# Nanobody Substitutions at the Surface of Dihydrofolate Reductase

The target is dihydrofolate reductase from a Betaproteobacteria bacterium.

Target sequence: MSFDRRAQGVCLVVAYARQRVIGRDGAMPWHLPEDLKHFRSLTLDASIVMGRQTFESIGKALPRRRNIVITRNPSWHCEGAVVATSFEQALALAAPGEVYIIGGGQIYQIALAHADRAVVTEIELEVAGDTYFPELAPTCWAEVAHIKGISSQGLSYRFVDYRRTHS

Starting nanobody, numbered sequentially like the target: DVQLQESGGGSVQAGGSLTLSCTASGLNGEKPVLGWYRQAPGKERELIATIFITGLTDYKDSVQGRFIITRDNTGDNTKSTVTLQMNRLKPEDTAVYYCNTYFLSSGKETWGQGTRVTVSS

Folding the sequences together gives this model.
Amino acid sequence: MSFDRRAQGVCLVVAYARQRVIGRDGAMPWHLPEDLKHFRSLTLDASIVMGRQTFESIGKALPRRRNIVITRNPSWHCEGAVVATSFEQALALAAPGEVYIIGGGQIYQIALAHADRAVVTEIELEVAGDTYFPELAPTCWAEVAHIKGISSQGLSYRFVDYRRTHS
Amino acid sequence: DVQLQESGGGSVQAGGSLTLSCTASGLNGEKPVLGWYRQAPGKERELIATIFITGLTDYKDSVQGRFIITRDNTGDNTKSTVTLQMNRLKPEDTAVYYCNTYFLSSGKETWGQGTRVTVSS
């Protein structure tokens, strides 16, 4: 079971390994189907916001979500994607409800100033990476819930719900 | 051109399992999004499982938790194999199953010829 969705707000959604590694060469360096179910459950029928590089690494719009893609190229277009030229425009184009920010690293960095929630999958894995999630400063963010798990392959992880303590 | 070869269909009793396989060859070094569709008698073809380039997966609600899509690629990206493990099969899963490729760069889809799955009660 995933965490509850809110009626509004900007939520970062990320899975990372130790040292906040989120990617290597455009791919996730782990196999964690439990996180894929968690992600779908959280984001289904909602707006998801991502950078163009992240959209292209996925390869197609995710079904049953409003896919909003941020790019500086206003001529960029793809079936199933709503194009925004700034983070602020992406939020304006989102459907009513909580808006989920799914990466990549540059988009997370921009979104951090706007977000009041982060749903994080913390994976107990040492892995080399080239893309990282920014730190959630402990003075500004607090864990409000978590769910621990171990995958069928023995990989330990935690689903964590973080909330901004003040804006 | 991309060519798709499905296999693994057949007949099983309700509650049984089957594994479908599809090899996509003739790839141009670009990784496709891979999917499984099905067409039940008298129904329209429907998407049931997708595996995206990053390995992210998505399923139709009716198969979520019972079906598992996985992929393998060759190192030079000239072939991909997509697999659909189907567990706890029900008579309503009876259909012709088609694999599909989608390339973002062109918007092009390619379809296999289909493999029949029959689930008896």

The structures and effects described here are computed, not measured; they are plausible predictions that no experiment has confirmed.

## 1. Ile53Arg, Thr54Gln and Tyr59Asp

This mutant changed three CDR2 residues of the starting nanobody: Ile53 to Arg, Thr54 to Gln and Tyr59 to Asp. It was a better predicted binder than the start and became the new parent. Arg53 kept the backbone hydrogen bond with target Ile58 and the packing on Ile58 and Gly59, and its side chain added a hydrogen bond to the backbone of Glu56. Gln54 kept its backbone pairing with Ser57 and also reached Ile58. At position 59 the backbone hydrogen bond to Arg40 survived the change of side chain. An acidic residue probably suits the neighborhood of basic Arg40, but the three contributions cannot be separated here.

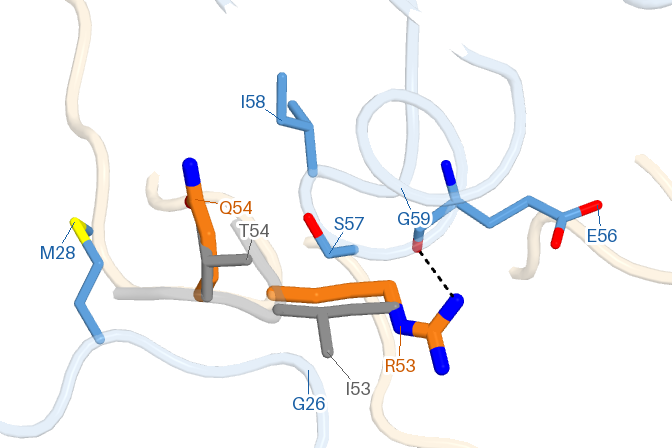
Ile53Arg and Thr54Gln near target Glu56, Ser57, Ile58 and Gly59, with old side chains gray, new ones orange and target residues blue. These views use one predicted model apiece and draw its polar contacts as dashes; a bond that most other predictions lack is treated as absent in the text.

## 2. Val33Gln, Gln54Met and Tyr102Glu

The next mutant placed Gln at Val33 in CDR1, Met at Gln54 in CDR2 and Glu at Tyr102 in CDR3. Predicted binding was far weaker, so the parent stayed. In the parent, Val33 packed on target Gly59 and Lys60, Gln54 paired with Ser57 through the backbone, and Tyr102 lay against Lys60. The mutant was modelled in a different pose: Gln33 made only slight contact with Met28, Trp30 and His31, Met54 lost the backbone bond, and Glu102 moved to His31, Pro33 and Leu36. Swapping two nonpolar or aromatic contacts for polar ones may have loosened the original arrangement, though no single substitution can be blamed.

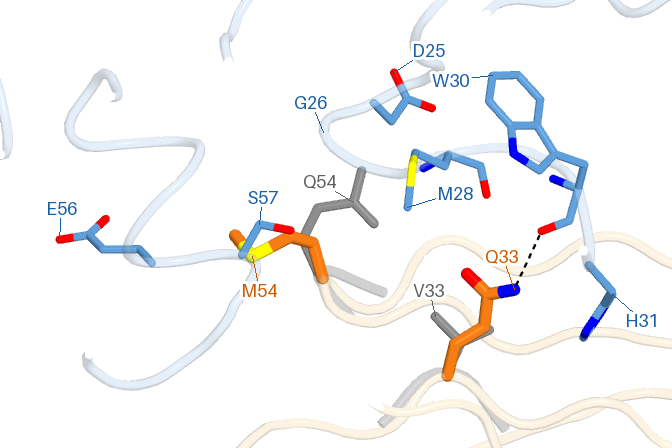
Gln54Met and Val33Gln near target Met28, Trp30, His31 and Ser57, with the old binder laid onto the new pose.

## 3. Arg53Pro

Here Arg53 of CDR2 was replaced by Pro. The calculation strongly disfavored the substitution, and the parent was kept. Arg53 had bonded to the Glu56 backbone through its side chain and to Ile58 through its own backbone, while packing on Ile58 and Gly59. With Pro53, the model gave no reliable placement. Proline is rigid and poorly suited to backbone hydrogen bonding, which likely makes it a bad fit where the loop pairs with the target.

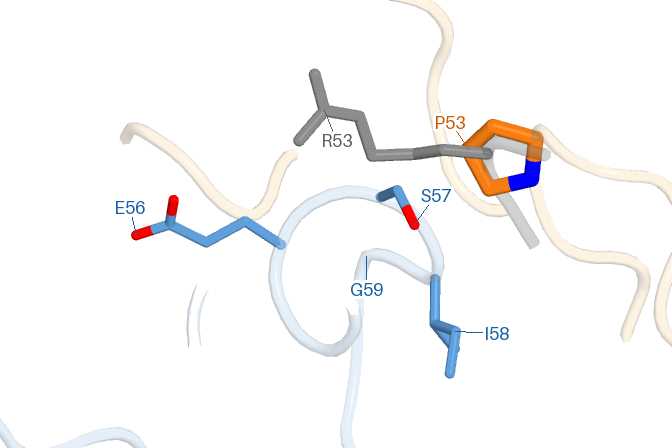
Arg53Pro near target Glu56, Ser57, Ile58 and Gly59.

## 4. Gln54Met, Leu56Phe and Asp59Trp

Three CDR2 substitutions came together: Gln54 to Met, Leu56 to Phe and Asp59 to Trp. The modelled interaction became much weaker, leaving the parent in place. Met54 touched target Met28, Ser57 and Ile58 but lost the backbone bond with Ser57. Phe56 held Leu56's contacts with Leu36, Phe39 and Leu62 and added Ile58. Trp59 lay against Arg40 without the former backbone bond, and the distant salt bridge between binder Glu109 and target Lys60 also disappeared. The added nonpolar bulk apparently did not make up for the lost polar contacts, but the responsible substitution remains unknown.

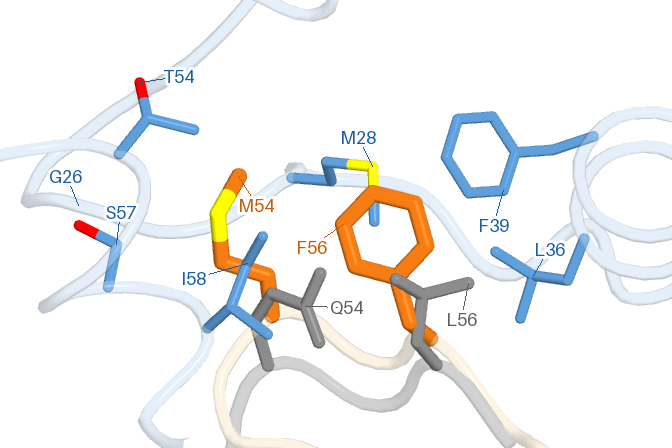
Gln54Met and Leu56Phe near target Met28, Leu36, Phe39, Ser57 and Ile58.

## 5. Asp58Asn

This mutant carried one substitution, Asp58 to Asn in CDR2. It was a far poorer predicted binder and was not carried forward. Asp58 had formed salt bridges with target Arg40 and Arg65 and packed on Arg40 and Pro63. Asn is nearly the same size but uncharged, and no dependable pose emerged. The likeliest reason is the loss of the negative charge facing two arginines.

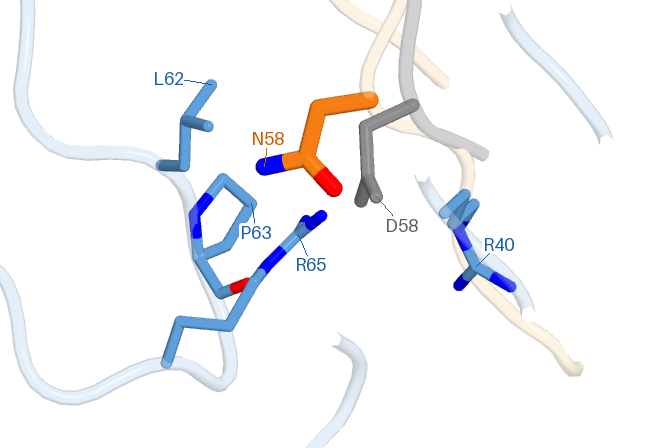
Asp58Asn near target Arg40, Pro63 and Arg65, with the mutant laid onto the earlier pose.

## 6. Val33Arg, Gln54Leu and Leu56Glu

Val33 became Arg, Gln54 became Leu and Leu56 became Glu. Together these changes were expected to hurt binding badly, and the parent remained. Before them, Val33 packed on target Gly59 and Lys60, Gln54 paired with Ser57, and Leu56 sat among Leu36, Phe39 and Leu62. None of the new residues could be placed with confidence. Putting a charged Glu beside that greasy trio is a plausible problem, but the other two substitutions may have mattered as much.

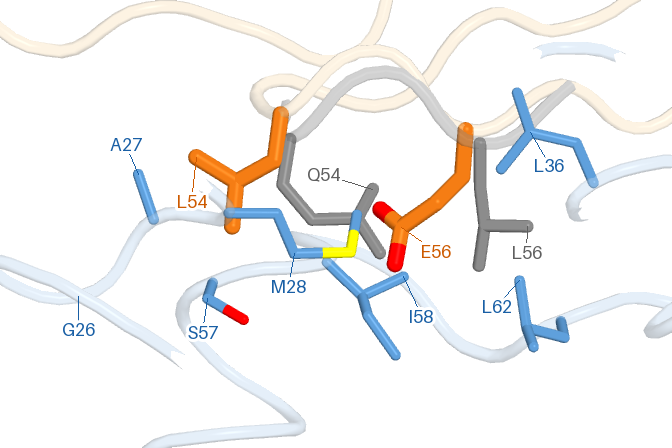
Leu56Glu and Gln54Leu near target Leu36, Ser57, Ile58 and Leu62, with the mutant laid onto the earlier pose.

## 7. Tyr102Ser

Tyr102, in CDR3, was replaced by Ser. Predicted binding was much weaker than the parent's, so the substitution was dropped. The Tyr102 ring had packed on target Lys60; Ser102 made only marginal contact with it. Serine is probably too small to replace the broad aromatic surface lying against the lysine.

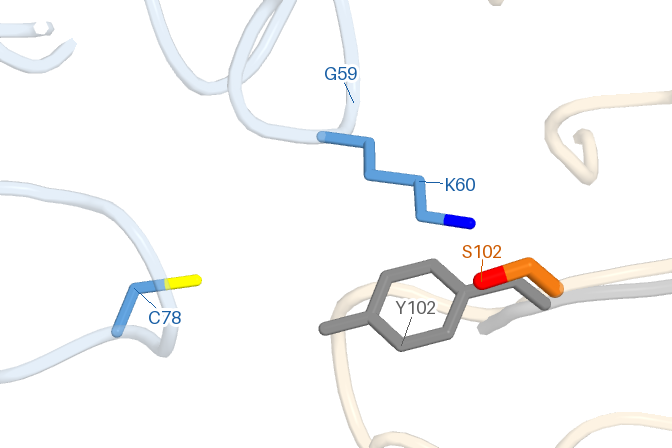
Tyr102Ser near target Gly59, Lys60 and Cys78.

## 8. Val33Pro

In CDR1, Val33 was changed to Pro. The mutant was a much poorer predicted binder, and the parent was unchanged. Val33 had packed on target Gly59 and Lys60, whereas Pro33 had no trustworthy modelled position. Both side chains are nonpolar, so the trouble may lie in proline's rigidity, which could disturb the shape of the loop.

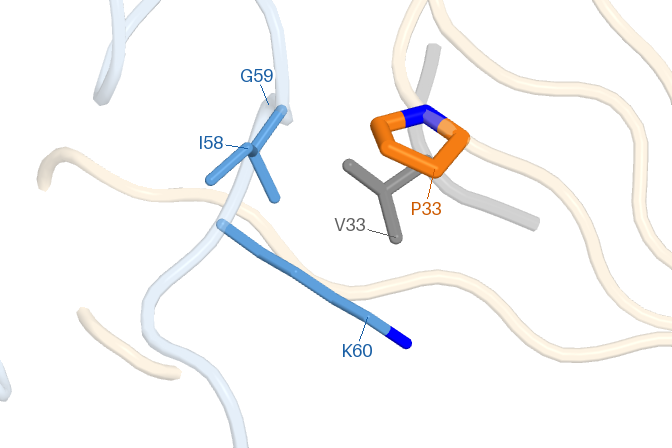
Val33Pro near target Ile58, Gly59 and Lys60.

## 9. Asp58Arg, Asp59Trp and Glu109Asp

This mutant combined Asp58 to Arg and Asp59 to Trp in CDR2 with Glu109 to Asp in CDR3. The calculation disfavored it heavily, and the parent was retained. The original residues supplied salt bridges from Asp58 to target Arg40 and Arg65, a backbone bond from Asp59 to Arg40, and a salt bridge from Glu109 to Lys60. The replacements had no reliable pose. Arg58 would bring positive charge toward two arginines, a likely source of repulsion, although the shared result does not isolate it.

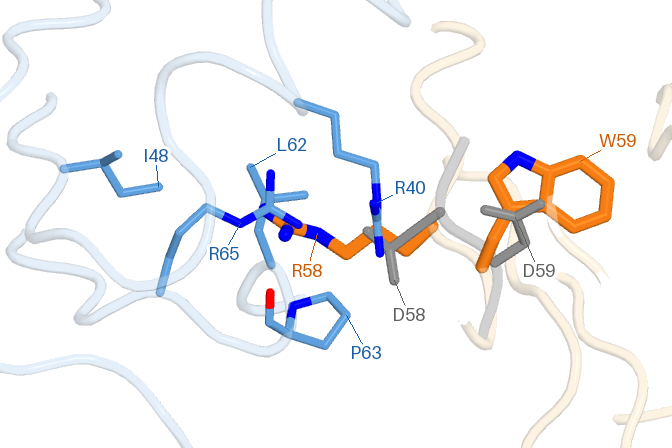
Asp58Arg and Asp59Trp near target Arg40, Pro63 and Arg65, with the mutant laid onto the earlier pose.

## 10. Gly55Thr, Asp59Tyr and Leu104Ile

Gly55 became Thr, Asp59 returned to the starting Tyr, and Leu104 in CDR3 became Ile. The modelled interaction was far weaker, and the parent stood. Gly55 had only grazed target Leu36, Asp59 had a backbone bond to Arg40, and Leu104 packed on Glu56 and Gly59. No new contact could be assigned confidently, so the model does not show which change did the damage.

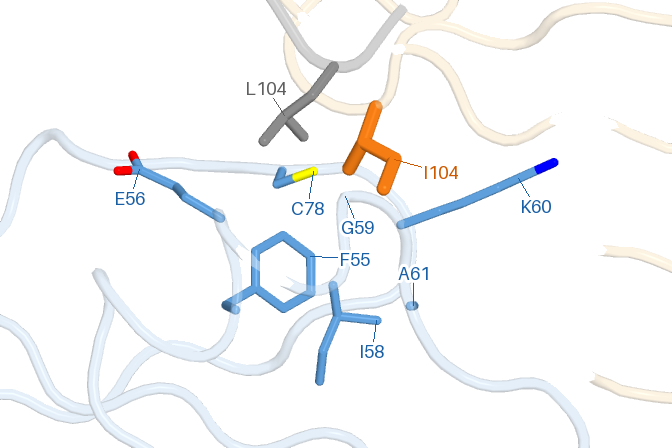
Leu104Ile near target Phe55, Glu56, Gly59 and Lys60, with the mutant laid onto the earlier pose.

## 11. Leu104Thr

Leu104 alone was replaced by Thr. This was a poorer predicted binder, though the drop was less severe than in most of the mutants before it, and the parent was kept. Thr104 gained a side-chain hydrogen bond to the backbone of target Gly59 and still packed there, but lost Leu104's contact with Glu56. The new bond seemingly did not repay the loss of a larger nonpolar side chain.

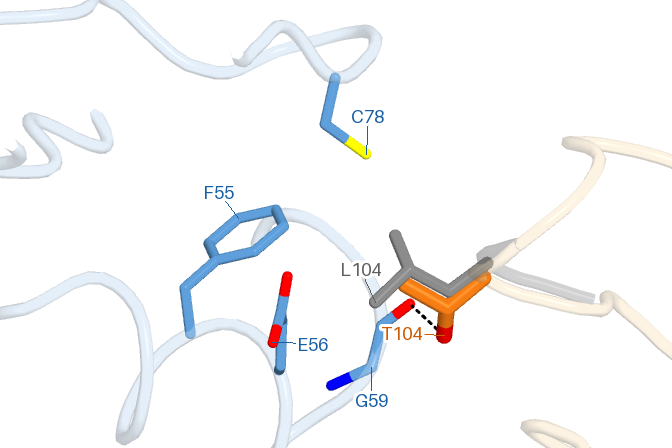
Leu104Thr near target Phe55, Glu56 and Gly59.

## 12. Gln54Asn

Gln54 was shortened to Asn. Predicted binding became stronger, and this mutant replaced the parent, carrying Arg53, Asn54 and Asp59 forward. Asn54 kept the backbone pairing with target Ser57 and the packing on Ser57 and Ile58. The listed contacts are therefore identical and do not explain the gain; they show only that the shorter amide is accommodated.

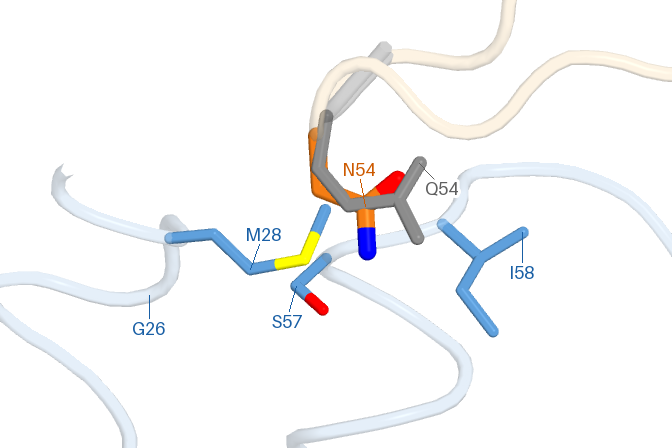
Gln54Asn near target Gly26, Met28, Ser57 and Ile58.

## 13. Val33Glu, Phe52Asp and Arg53Val

Against the new parent, Val33 became Glu, Phe52 became Asp and Arg53 became Val. The combination was expected to hurt binding severely and was not adopted. Phe52 had packed on target Ile58, Lys60 and Leu62, beside the contacts of Val33 and Arg53. In the mutant the nanobody adopted a different pose: Glu33 lay against Arg72, Asp52 bonded to Gln53, and Val53 touched Gln106. Replacing the nonpolar Val33 and Phe52 with acids probably weakened the original contact surface, but the effects cannot be divided.

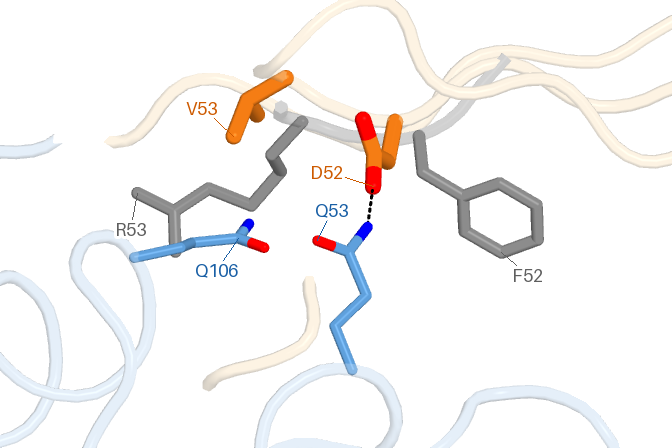
Arg53Val and Phe52Asp near target Gln53 and Gln106, with the old binder laid onto the new pose.

## 14. Asp58Gln

Asp58 was replaced by Gln. The result was a far poorer predicted binder, and the parent held. Asp58's salt bridges with target Arg40 and Arg65 vanished as the pose shifted, leaving Gln58 with a faint contact to Pro96. Val33 also lost its packing on Lys60, and Glu109 its salt bridge there. Gln is polar but neutral, so it likely cannot replace the charge that the arginines meet in Asp58.

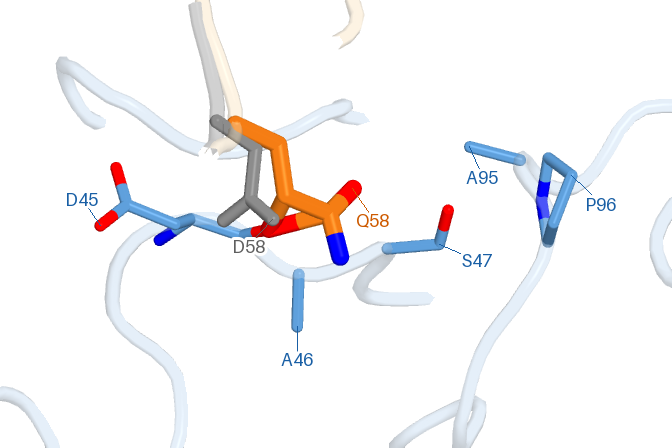
Asp58Gln near target Asp45, Ala95 and Pro96, with the old binder laid onto the new pose.

## 15. Arg53Ile

Arg53 was returned to the starting Ile, now beside Asn54 and Asp59. Predicted strength was essentially unchanged, and the parent was kept. Ile53 preserved the backbone bond with target Ile58 and the packing on Ile58 and Gly59, losing only the side-chain bond to the Glu56 backbone. That extra bond apparently contributes little in this setting.

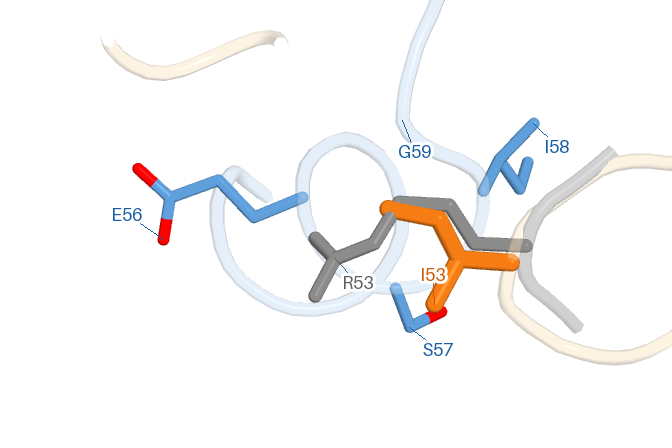
Arg53Ile near target Glu56, Ser57, Ile58 and Gly59.

## 16. Phe52Met, Asn54Gln and Asp58Glu

Phe52 became Met, Asn54 went back to Gln, and Asp58 became Glu. The calculation strongly disfavored the set, so the parent survived. Glu58 kept the salt bridges with target Arg40 and Arg65, and Gln54 kept its backbone bond with Ser57. Met52, however, lost contact with Lys60. Elsewhere, Asp59 and Asp61 lost their bonds to Arg40 and Glu109 its salt bridge to Lys60, while Leu104 gained Phe55. The longer acid may have disturbed the surrounding charged contacts, but Met52 could also be involved.

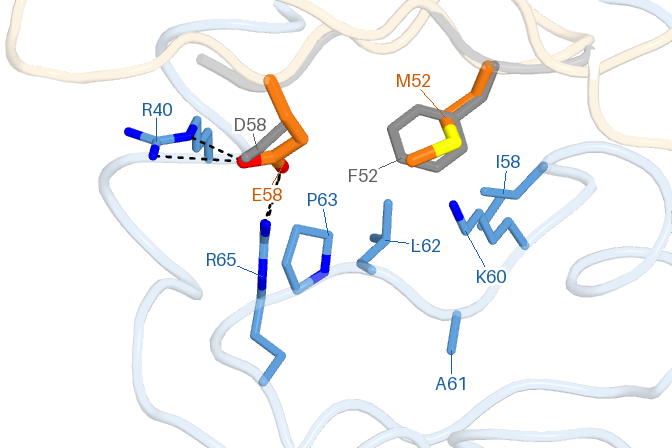
Phe52Met and Asp58Glu near target Arg40, Ile58, Lys60, Leu62 and Arg65.

## 17. Asp58Asn

Asp58 was again changed to Asn, this time with Asn54 in the background. The modelled interaction was much weaker, and the parent was not replaced. As in the earlier background, the salt bridges with target Arg40 and Arg65 gave way to no dependable pose. The repeat supports the inference that position 58 needs a negative charge, not just a side chain of similar size.

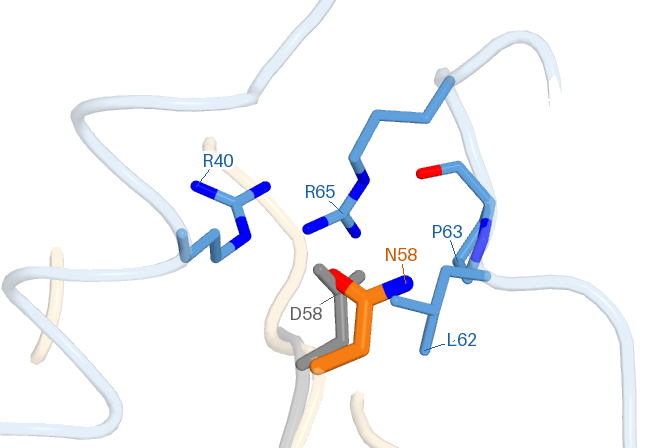
Asp58Asn near target Arg40, Leu62, Pro63 and Arg65, with the mutant laid onto the earlier pose.

## The best design and what this target wants

The best predicted binder was the Gln54Asn mutant, which differs from the start by Ile53Arg, Thr54Asn and Tyr59Asp.

Final nanobody: DVQLQESGGGSVQAGGSLTLSCTASGLNGEKPVLGWYRQAPGKERELIATIFRNGLTDDKDSVQGRFIITRDNTGDNTKSTVTLQMNRLKPEDTAVYYCNTYFLSSGKETWGQGTRVTVSS

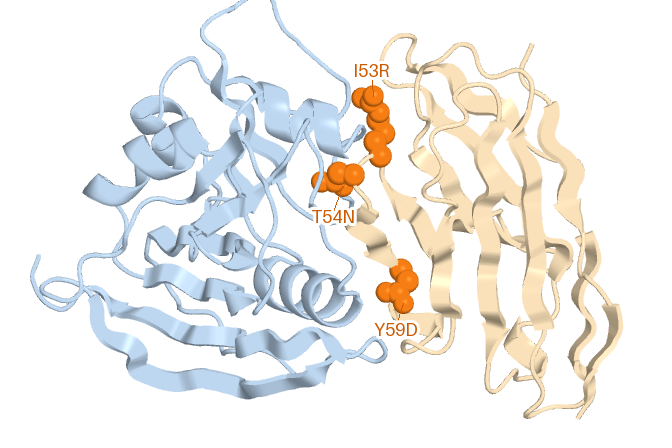
The whole final complex, with target pale blue, binder pale orange and the side chains that differ from the start as orange spheres.

The predictions favor a binder that meets this target with acid on one side and nonpolar surface on the other. Asp58 is the clearest requirement: facing target Arg40 and Arg65, it could not be replaced by neutral Asn or Gln. Glu preserved the salt bridges but failed in company, so its own effect is unsettled. Asp61 and Glu109 add salt bridges to Arg40 and Arg64, and to Lys60; neither was tested alone. Asp59 is compatible with the basic patch, but its separate value is unknown.

Around target Ile58, Gly59 and Lys60, the predictions favor Val33, Tyr102 and Leu104. Single substitutions argue against Pro33, Ser102 and, less strongly, Thr104. Phe52 and Leu56 fill nonpolar contacts, and their replacements fared badly only in combinations, so keeping them is the cautious choice.

In the stretch that pairs with Ser57 and Ile58, backbone contact seems to matter more than the side chain at 53, where Arg and Ile were equivalent but Pro was strongly disfavored. At 54, Asn is preferred over Gln, for reasons the contacts do not reveal. What to avoid, then, is neutralizing Asp58, putting proline at 33 or 53, and trimming the Tyr102 ring.